The target is a DUF4174 domain-containing protein from a Rhodospirillales bacterium.

Target sequence: MLWITGLLGILITSPLIGSTEVNLDLMENYLWKNRILLVFSPTQKNPHLLNQRSWISKNRPGFDDRHLLVFEIVNNNVLLRLGVSAVKHNASVLRSQFSVKKDQFRSILIGKDGTIKYDRPIPVDPCYLFGLIDLMPMRRQEIYNNSEFVGCIE

Starting nanobody, numbered sequentially along the chain: QVQLVESGGGLVQAGGSLRLSCAVSGRTSNRVAGGWFRQAPGKEREFVAGITIRKGSTYVADSAKGRFTISRDNAKNSVYLQMDSLKPEDTALYYCAAVRPERDESTGIIYFSVYWGQGTQVTVSS

Predicted complex (target, then binder):
């Protein structure tokens, strides 16, 4: 590319002070404290979303034990399905940040270190999800320091 | 490239204090979070404390809560760990970590990468 537009240059430097071009609020509020499952869906009736919700509801203690927040991004709204947070998030910003089209379902797991651990266009089975999390360094530290282990419910 | 250099480790008696420093250089204009991890011989690396660079929000692991304080100096691109009331079980190699936003050029997705220093030894004697 011989030319980078001023808009592209601005986007590349969006992490500068006070910028909203690349939204860092997800990291600024949850880094080191929570793991995050982002569930993107085009509609409230999407079959993948309904399946994901059913799986999450059966496994709430396991999500809580792993400090795992669940945000649903459906149409133009962001809902905290599971966990505790007072922070409001914007659906279009999150879709842009993760390159999720409005007609697309996606499940994305973000670790406590802020890195993406899982990203698929299908719902994630909590047993698989917990298996991934339980191998992570900070999770192994949590398990070692806590004599009680909360498994998944199939 | 992002480079991290830890300093301030050493030998200290139980009950004593140490202050660890982590100087971050290279491409530091991107927002980063800072953190401290430690690894004792034969054990896995464990989280000690973390701080967000812009907001300065902190989180300290339960094993260090009330004893360790993390801070940053954005002008010096540095992160610090003040360690008080040290115990022999705090003996470990302490690693600084930095988190930087990245863009995947093929997908446009923003993700975060973690960069590590070489570590500084802390030894707490009885």
């Amino acid at each position: 590319m011989l030319w980078i537009t001023g808009l592209l240059g601005i986007l590349i430097t969006s992490p500068l002070i006070g910028s909203t071009e690349v939204n860092l609020d997800l990291m600024e509020n949850y880094l080191w404290k929570n793991r995050i499952l982002l569930v993107f869906s085009p509609t409230q009736k999407n079959p993948h979303l309904l399946n994901q919700r059913s799986w999450i509801s059966k496994n709430r203690p396991g999500f809580d034990d792993r400090h795992l927040l669940v945000f649903e991004i459906v149409n133009n709204n962001v809902l905290l399905r599971l966990g505790v947070s007072a922070v409001k998030h914007n659906a279009s910003v999150l879709r842009s940040q993760f390159s999720v089209k409005k007609d697309q379902f996606r499940s994305i797991l973000i670790g406590k270190d802020g890195t993406i651990k899982y990203d698929r266009p299908i719902p994630v089975d909590p047993c698989y999800l917990f298996g991934l999390i339980d191998l992570m360094p900070m999770r192994r530290q949590e398990i070692y320091n806590n004599s009680e282990f909360v498994g998944c419910i199939e | 490239q992002v480079q991290l250099v830890e300093s301030g480790g050493g030998l200290v008696q139980a009950g004593g204090s140490l202050r660890l420093s982590c100087a971050v250089s290279g491409r530091t204009s991107n927002r980063v979070a800072g953190g401290w991890f430690r690894q004792a011989p034969g054990k896995e690396r464990e989280f000690v404390a973390g701080i967000t660079i812009r907001k300065g929000s902190t989180y300290v692991a339960d094993s260090a809560k009330g004893r360790f304080t993390i801070s940053r100096d954005n002008a010096k691109n540095s992160v610090y760990l003040q360690m008080d009331s040290l115990k022999p079980e705090d003996t470990a190699l302490y690693y600084c970590a930095a988190v930087r936003p990245e863009r995947d050029e093929s997908t446009g997705i923003i993700y975060f990468s973690v960069y590590w220093g070489q570590g500084t030894q802390v030894t707490v004697s009885s």

All structures and effects of edits are computed, not measured, and come from a prediction model's assessment of the interface.

## Mutant 1

What does S57N+R100M+D104S do to the starting nanobody, the first parent? Predicted affinity decreases. In CDR2, S57 only grazes target E28, whereas N57 hydrogen-bonds to its backbone. Neither CDR3 position holds a lasting contact before or after. Despite the new bond, the binder shifts, parting its F112 from target G114 and its V114 from target D113.

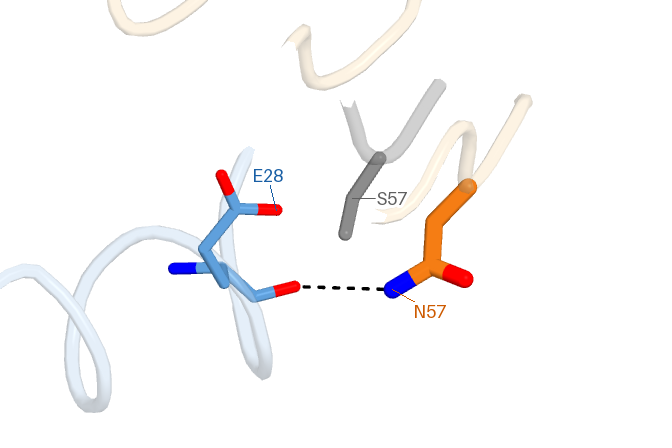
S57N beside target E28, with the old side chain in gray, the new one in orange and the target in blue. Throughout, dashed lines are the polar contacts of just the one model drawn; the description keeps to bonds found in a majority of the models.

## Mutant 2

How does S57D+I109M+I110V fare? Predicted affinity increases greatly, and this mutant becomes the parent. In CDR3, I109 only skims the target, while M109 settles against target F98, S99 and I116. V110 keeps the contact with target V22 and the backbone hydrogen bond to target Q97, and D57 has no regular partner. The methionine's added packing is a plausible cause, though this mutant alone cannot separate the edits.

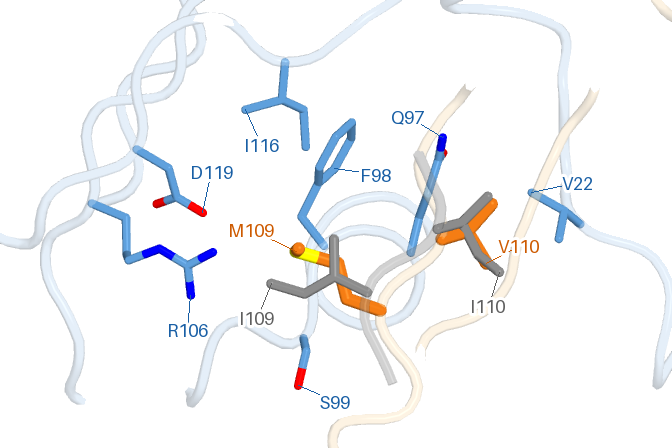
I109M and I110V with target V22, Q97, F98, S99 and I116.

## Mutant 3

What if M109I alone restores the isoleucine? Predicted affinity decreases sharply. I109 still meets target S99 but loses the packing against target F98 and I116. This isolates methionine as important to the parent, probably because its long, flexible chain reaches a hydrophobic patch that the shorter, branched isoleucine fits poorly.

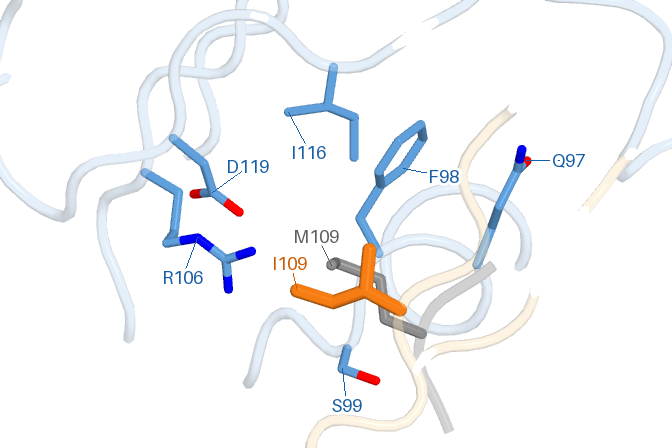
M109I with target F98, S99 and I116.

## Mutant 4

Where does V110Y+S113G+V114T lead? To a large decrease in predicted affinity. Y110 lies against target S19, without valine's links to target V22 and Q97. G113 gives up a faint touch on target T115, and T114 loses target D113. The binder moves and its M109 leaves target I116, so these CDR3 edits seem to disturb the loop beyond their own positions.

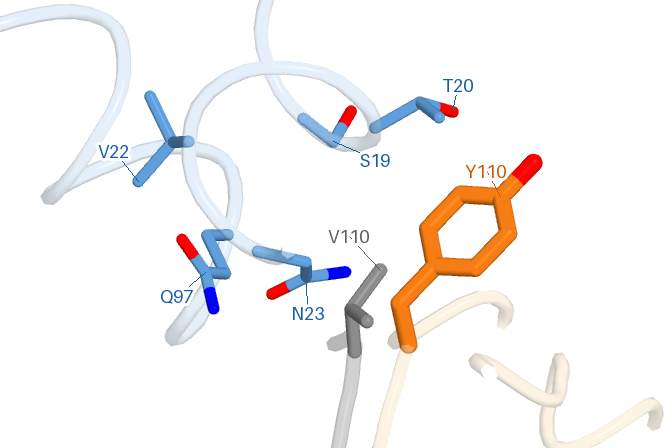
V110Y with target S19, V22 and Q97.

## Mutant 5

What comes of M109H? Predicted affinity decreases steeply. Histidine touches and hydrogen-bonds to target S99, but lacks methionine's contacts with target F98 and I116. The backbone bonds from binder T107 to target S99 and from binder V110 to target Q97 also disappear. A polar ring appears to be a poor substitute for a flexible hydrophobic chain here.

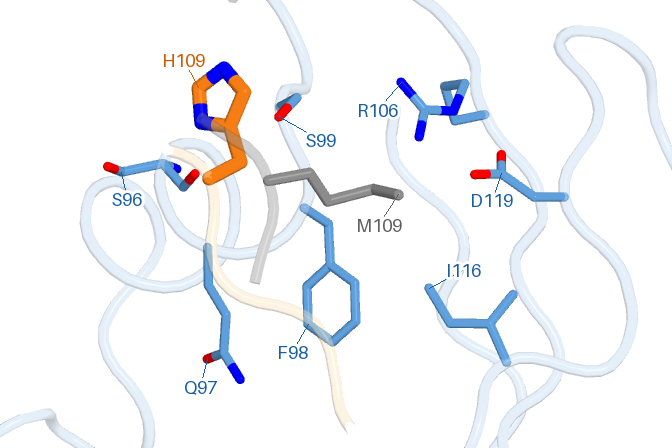
M109H with target Q97, F98, S99 and I116.

## Mutant 6

How does the parent respond to V32M+I51F+R54G? Its predicted affinity decreases greatly. In CDR1, M32 loses valine's contact with target L24. In CDR2, F51 gains a backbone hydrogen bond to target W32, but G54 gives up arginine's salt bridges to target D25 and E28. Removing a positive charge beside these acids is probably costly, although the binder also shifts and no edit can be singled out.

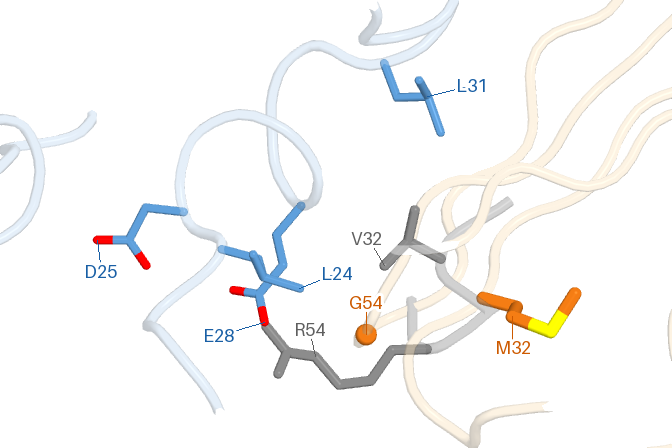
R54G and V32M with target L24, D25 and E28.

## Mutant 7

What is the effect of V110W+F112M+V114D? A large decrease in predicted affinity follows. W110 rests on target L16 in place of target V22 and Q97. M112 keeps target M27 and G114 but trades target L24 for T115. D114 loses valine's contact with target D113, perhaps because like charges repel. As the binder repositions, its framework F37 also leaves target W32.

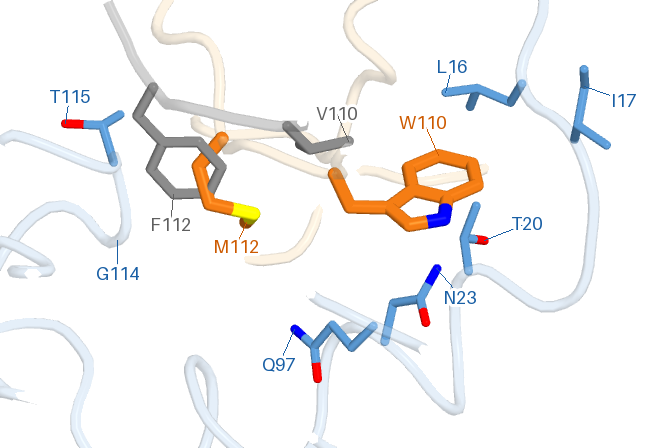
F112M and V110W with target L16, Q97, G114 and T115.

## Mutant 8

And V110Y on its own? Predicted affinity decreases. Tyrosine preserves the backbone hydrogen bond with target Q97 but loses target V22, suggesting that the large ring fits less well than compact valine. The loss is milder than with V110Y+S113G+V114T, so the accompanying edits probably add to the damage there.

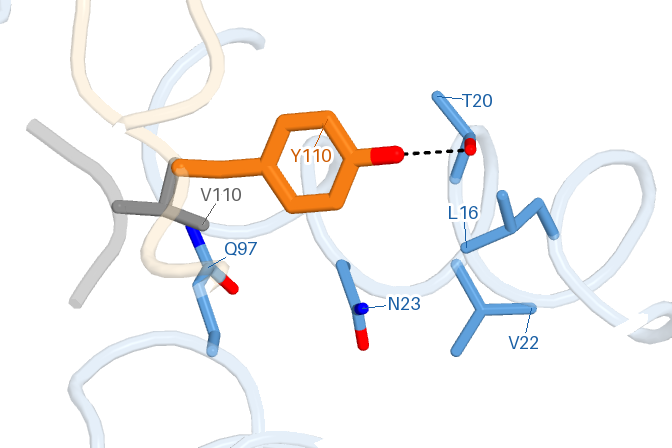
V110Y with target V22, N23 and Q97.

## Mutant 9

What happens with Y59G in CDR2? Predicted affinity decreases sharply. The parent's tyrosine lies against target W32 and K33, offering a broad ring to both. Glycine removes that surface and makes the backbone more flexible. Either change could matter, but the mutant cannot be placed reliably on the target, so its contacts are unknown.

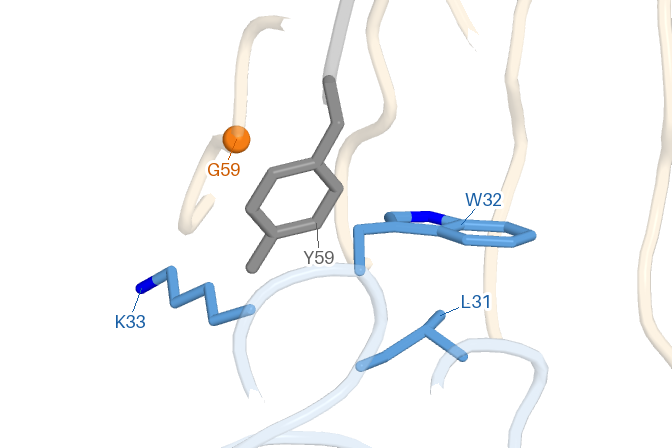
Y59G with target L31, W32 and K33.

## Mutant 10

How does G50W turn out? It brings a large decrease in predicted affinity. In CDR2, G50 just brushes target W32, while tryptophan presses on target L31 and W32. The binder shifts and gains some contacts elsewhere, but loses the packing of its A33, E44 and F47 against target W32, R140 and M138, respectively. Glycine probably leaves room that the target's own tryptophan needs.

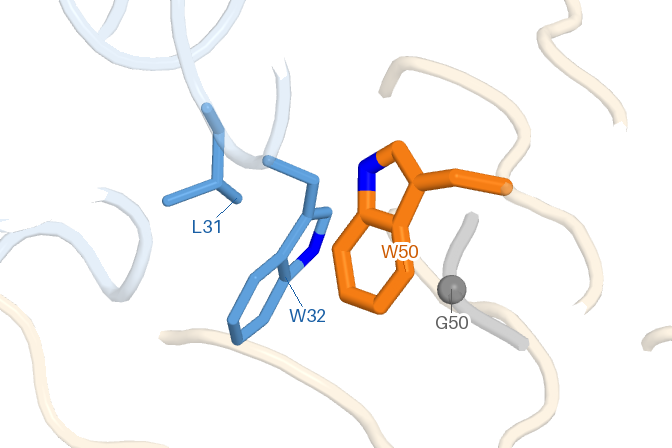
G50W with target L31 and W32.

## Mutant 11

What about G50N+V110I? Predicted affinity decreases greatly. No dependable binding arrangement emerges, so there are no new contacts to explain the result. Isoleucine at 110 already meets target V22 and Q97 in the starting nanobody, which casts more suspicion on N50 crowding target W32, though the edits are not separated here.

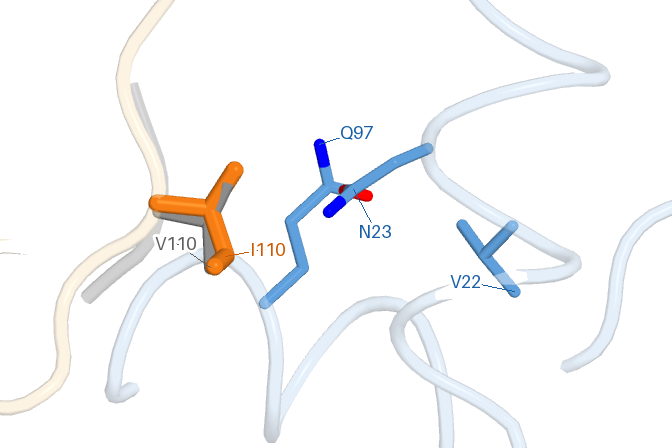
V110I with target V22, N23 and Q97.

## Mutant 12

What does V99I do in CDR3? Predicted affinity stays about the same, and the parent is kept. Valine touches target W32, and the slightly larger isoleucine also reaches target M27, L31 and D113. Meanwhile binder F112 loses target G114. The changes may offset each other, and a wider set of contacts need not mean a better design.

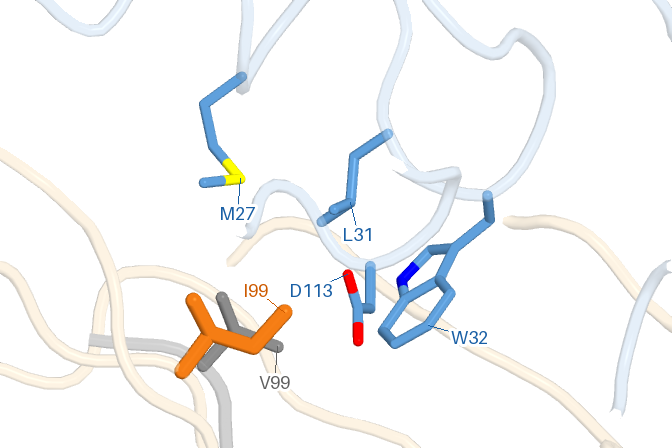
V99I with target M27, L31, W32 and D113.

## Mutant 13

How does A33S in CDR1 compare with the parent? Predicted affinity decreases. Serine keeps alanine's contact with target W32 and adds a hydrogen bond to it, so the contacts do not explain the loss. One possibility is that taking the hydroxyl out of water costs more than the bond returns.

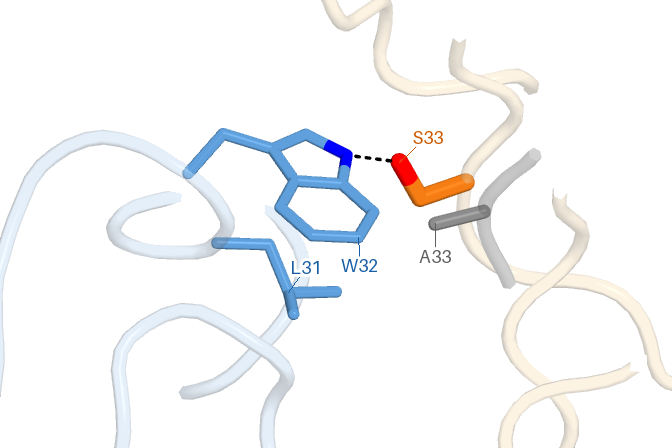
A33S with target L31 and W32.

## Mutant 14

What follows from K55T+V99N? There is a steep decrease in predicted affinity. T55 loses lysine's hydrogen bond to target N29 and only grazes target E28. N99 keeps target W32, adds target L31 and bonds to the backbone of target D113, while binder A33 leaves target W32. A polar amide may suit this hydrophobic spot poorly, but losing the lysine could matter as much.

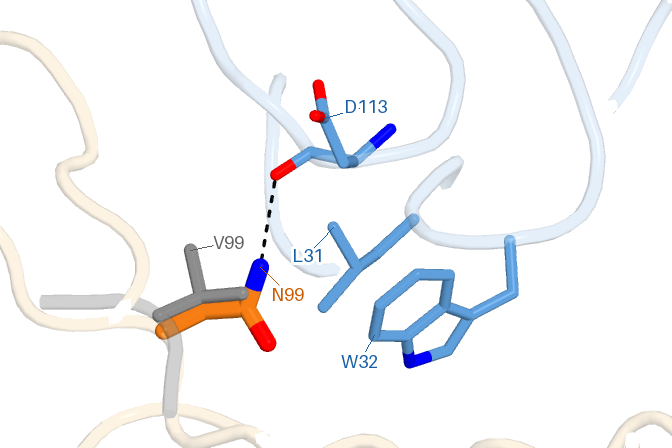
V99N with target L31, W32 and D113.

## Mutant 15

How does Y59M+M109G perform? Predicted affinity decreases sharply. M59 retains tyrosine's contacts with target W32 and K33. G109 makes a backbone hydrogen bond to target S99, and binder T107 gains a bond there too, but the packing against target F98 and I116 is gone. That loss fits the other replacements of M109, although Y59M may contribute.

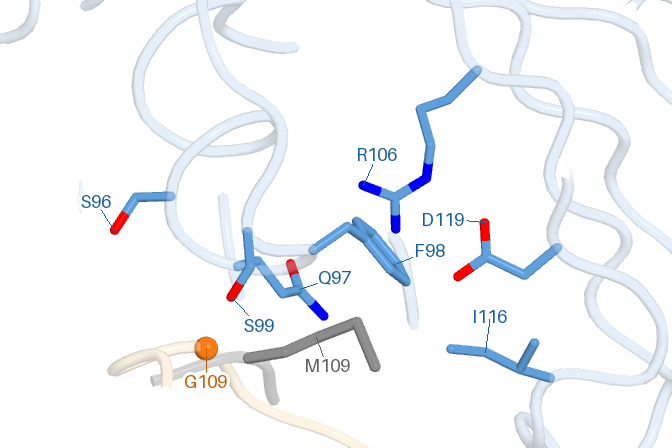
M109G with target F98, S99 and I116.

## Mutant 16

What does V32F+I51W bring? A large decrease in predicted affinity. F32 loses valine's contact with target L24, and W51, for all its size, only skims target L31 and W32. The binder shifts, so that its I53 meets target L24 and E28 while its A33 and K55 leave target W32 and N29. The bulky rings may reshape CDR1 and CDR2 without adding useful surface.

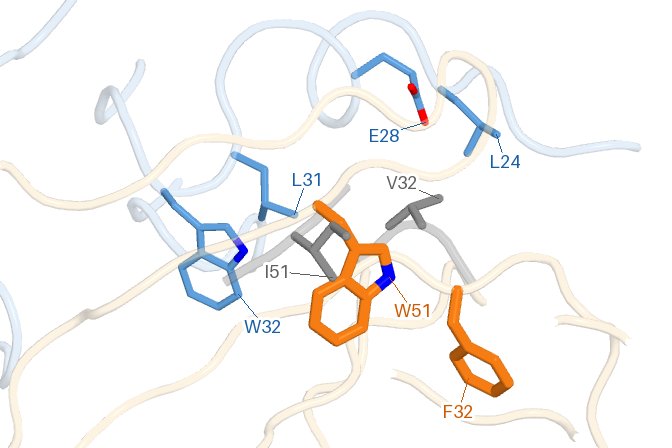
V32F and I51W with target L24, E28, L31 and W32.

## Mutant 17

Where does I53L+R100L take the design? Predicted affinity increases, making this mutant the parent. Neither position 53 in CDR2 nor position 100 in CDR3 touches the target consistently, before or after, so direct contacts offer no explanation. An effect on loop shape or overall charge is possible, and either edit could be responsible.

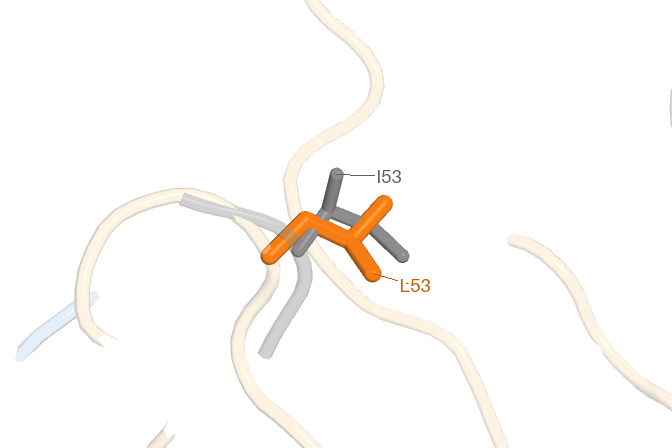
I53L, with no target residue near enough to be drawn.

## Mutant 18

What is the result of A33G? Predicted affinity increases, and the edit is carried forward. Glycine gives up alanine's contact with target W32 and only brushes target L31. Around it, binder N30, V32 and V99 gain contacts with target L24, M27 and L31, respectively, though binder F112 loses target G114. Removing the methyl group may let the neighbors settle closer, a preference for small size that would also fit the decrease with serine.

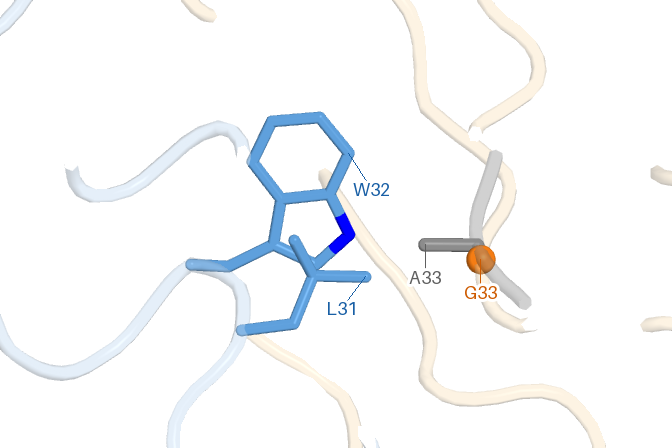
A33G with target L31 and W32.

## What the target wants

The best design carries A33G+I53L+S57D+R100L+I109M+I110V. Its predicted affinity is far above that of the starting nanobody, and its interface is modelled with confidence.

Final sequence: QVQLVESGGGLVQAGGSLRLSCAVSGRTSNRVGGGWFRQAPGKEREFVAGITLRKGDTYVADSAKGRFTISRDNAKNSVYLQMDSLKPEDTALYYCAAVLPERDESTGMVYFSVYWGQGTQVTVSS

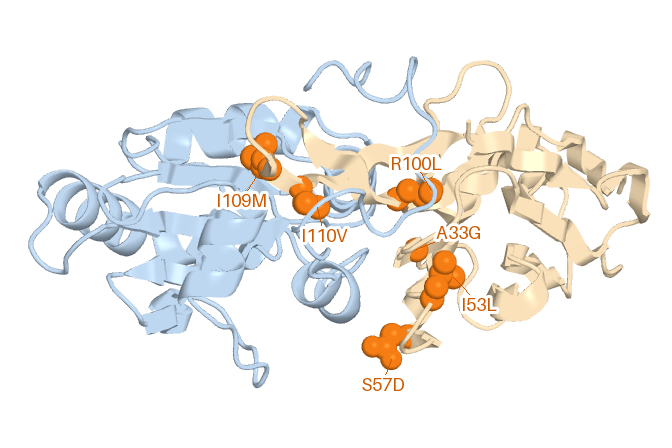
The final complex, with the target in pale blue, the binder in pale orange and the side chains that differ from the start as orange spheres.

The predictions favor a binder that surrounds target W32 without crowding it. Binder F37, F47, Y59 and V99 supply aromatic and aliphatic surface, while the backbones of binder G34 and I51 provide hydrogen bonds. Glycine does best among the residues tried at binder positions 33 and 50, and position 99 accepts valine or isoleucine.

In CDR3, they favor a long, flexible hydrophobic residue at 109, with methionine against target F98, and a compact valine at 110 whose backbone pairs with target Q97. Binder V32 and F112 cover target L24 and M27, and binder V114 meets target D113. Basic R54 and K55 of the binder face target E28, with the lysine also bonding to target N29, although edits at 32, 54, 55, 112 and 114 come only in combinations. Binder E44, never edited, forms a salt bridge with target R140.

The predictions disfavor bulk at binder positions 50 and 110, serine at 33, glycine at 59, and shorter or polar replacements for M109. Against this target, an added hydrogen bond repeatedly fails to raise predicted affinity when existing packing is lost along with it.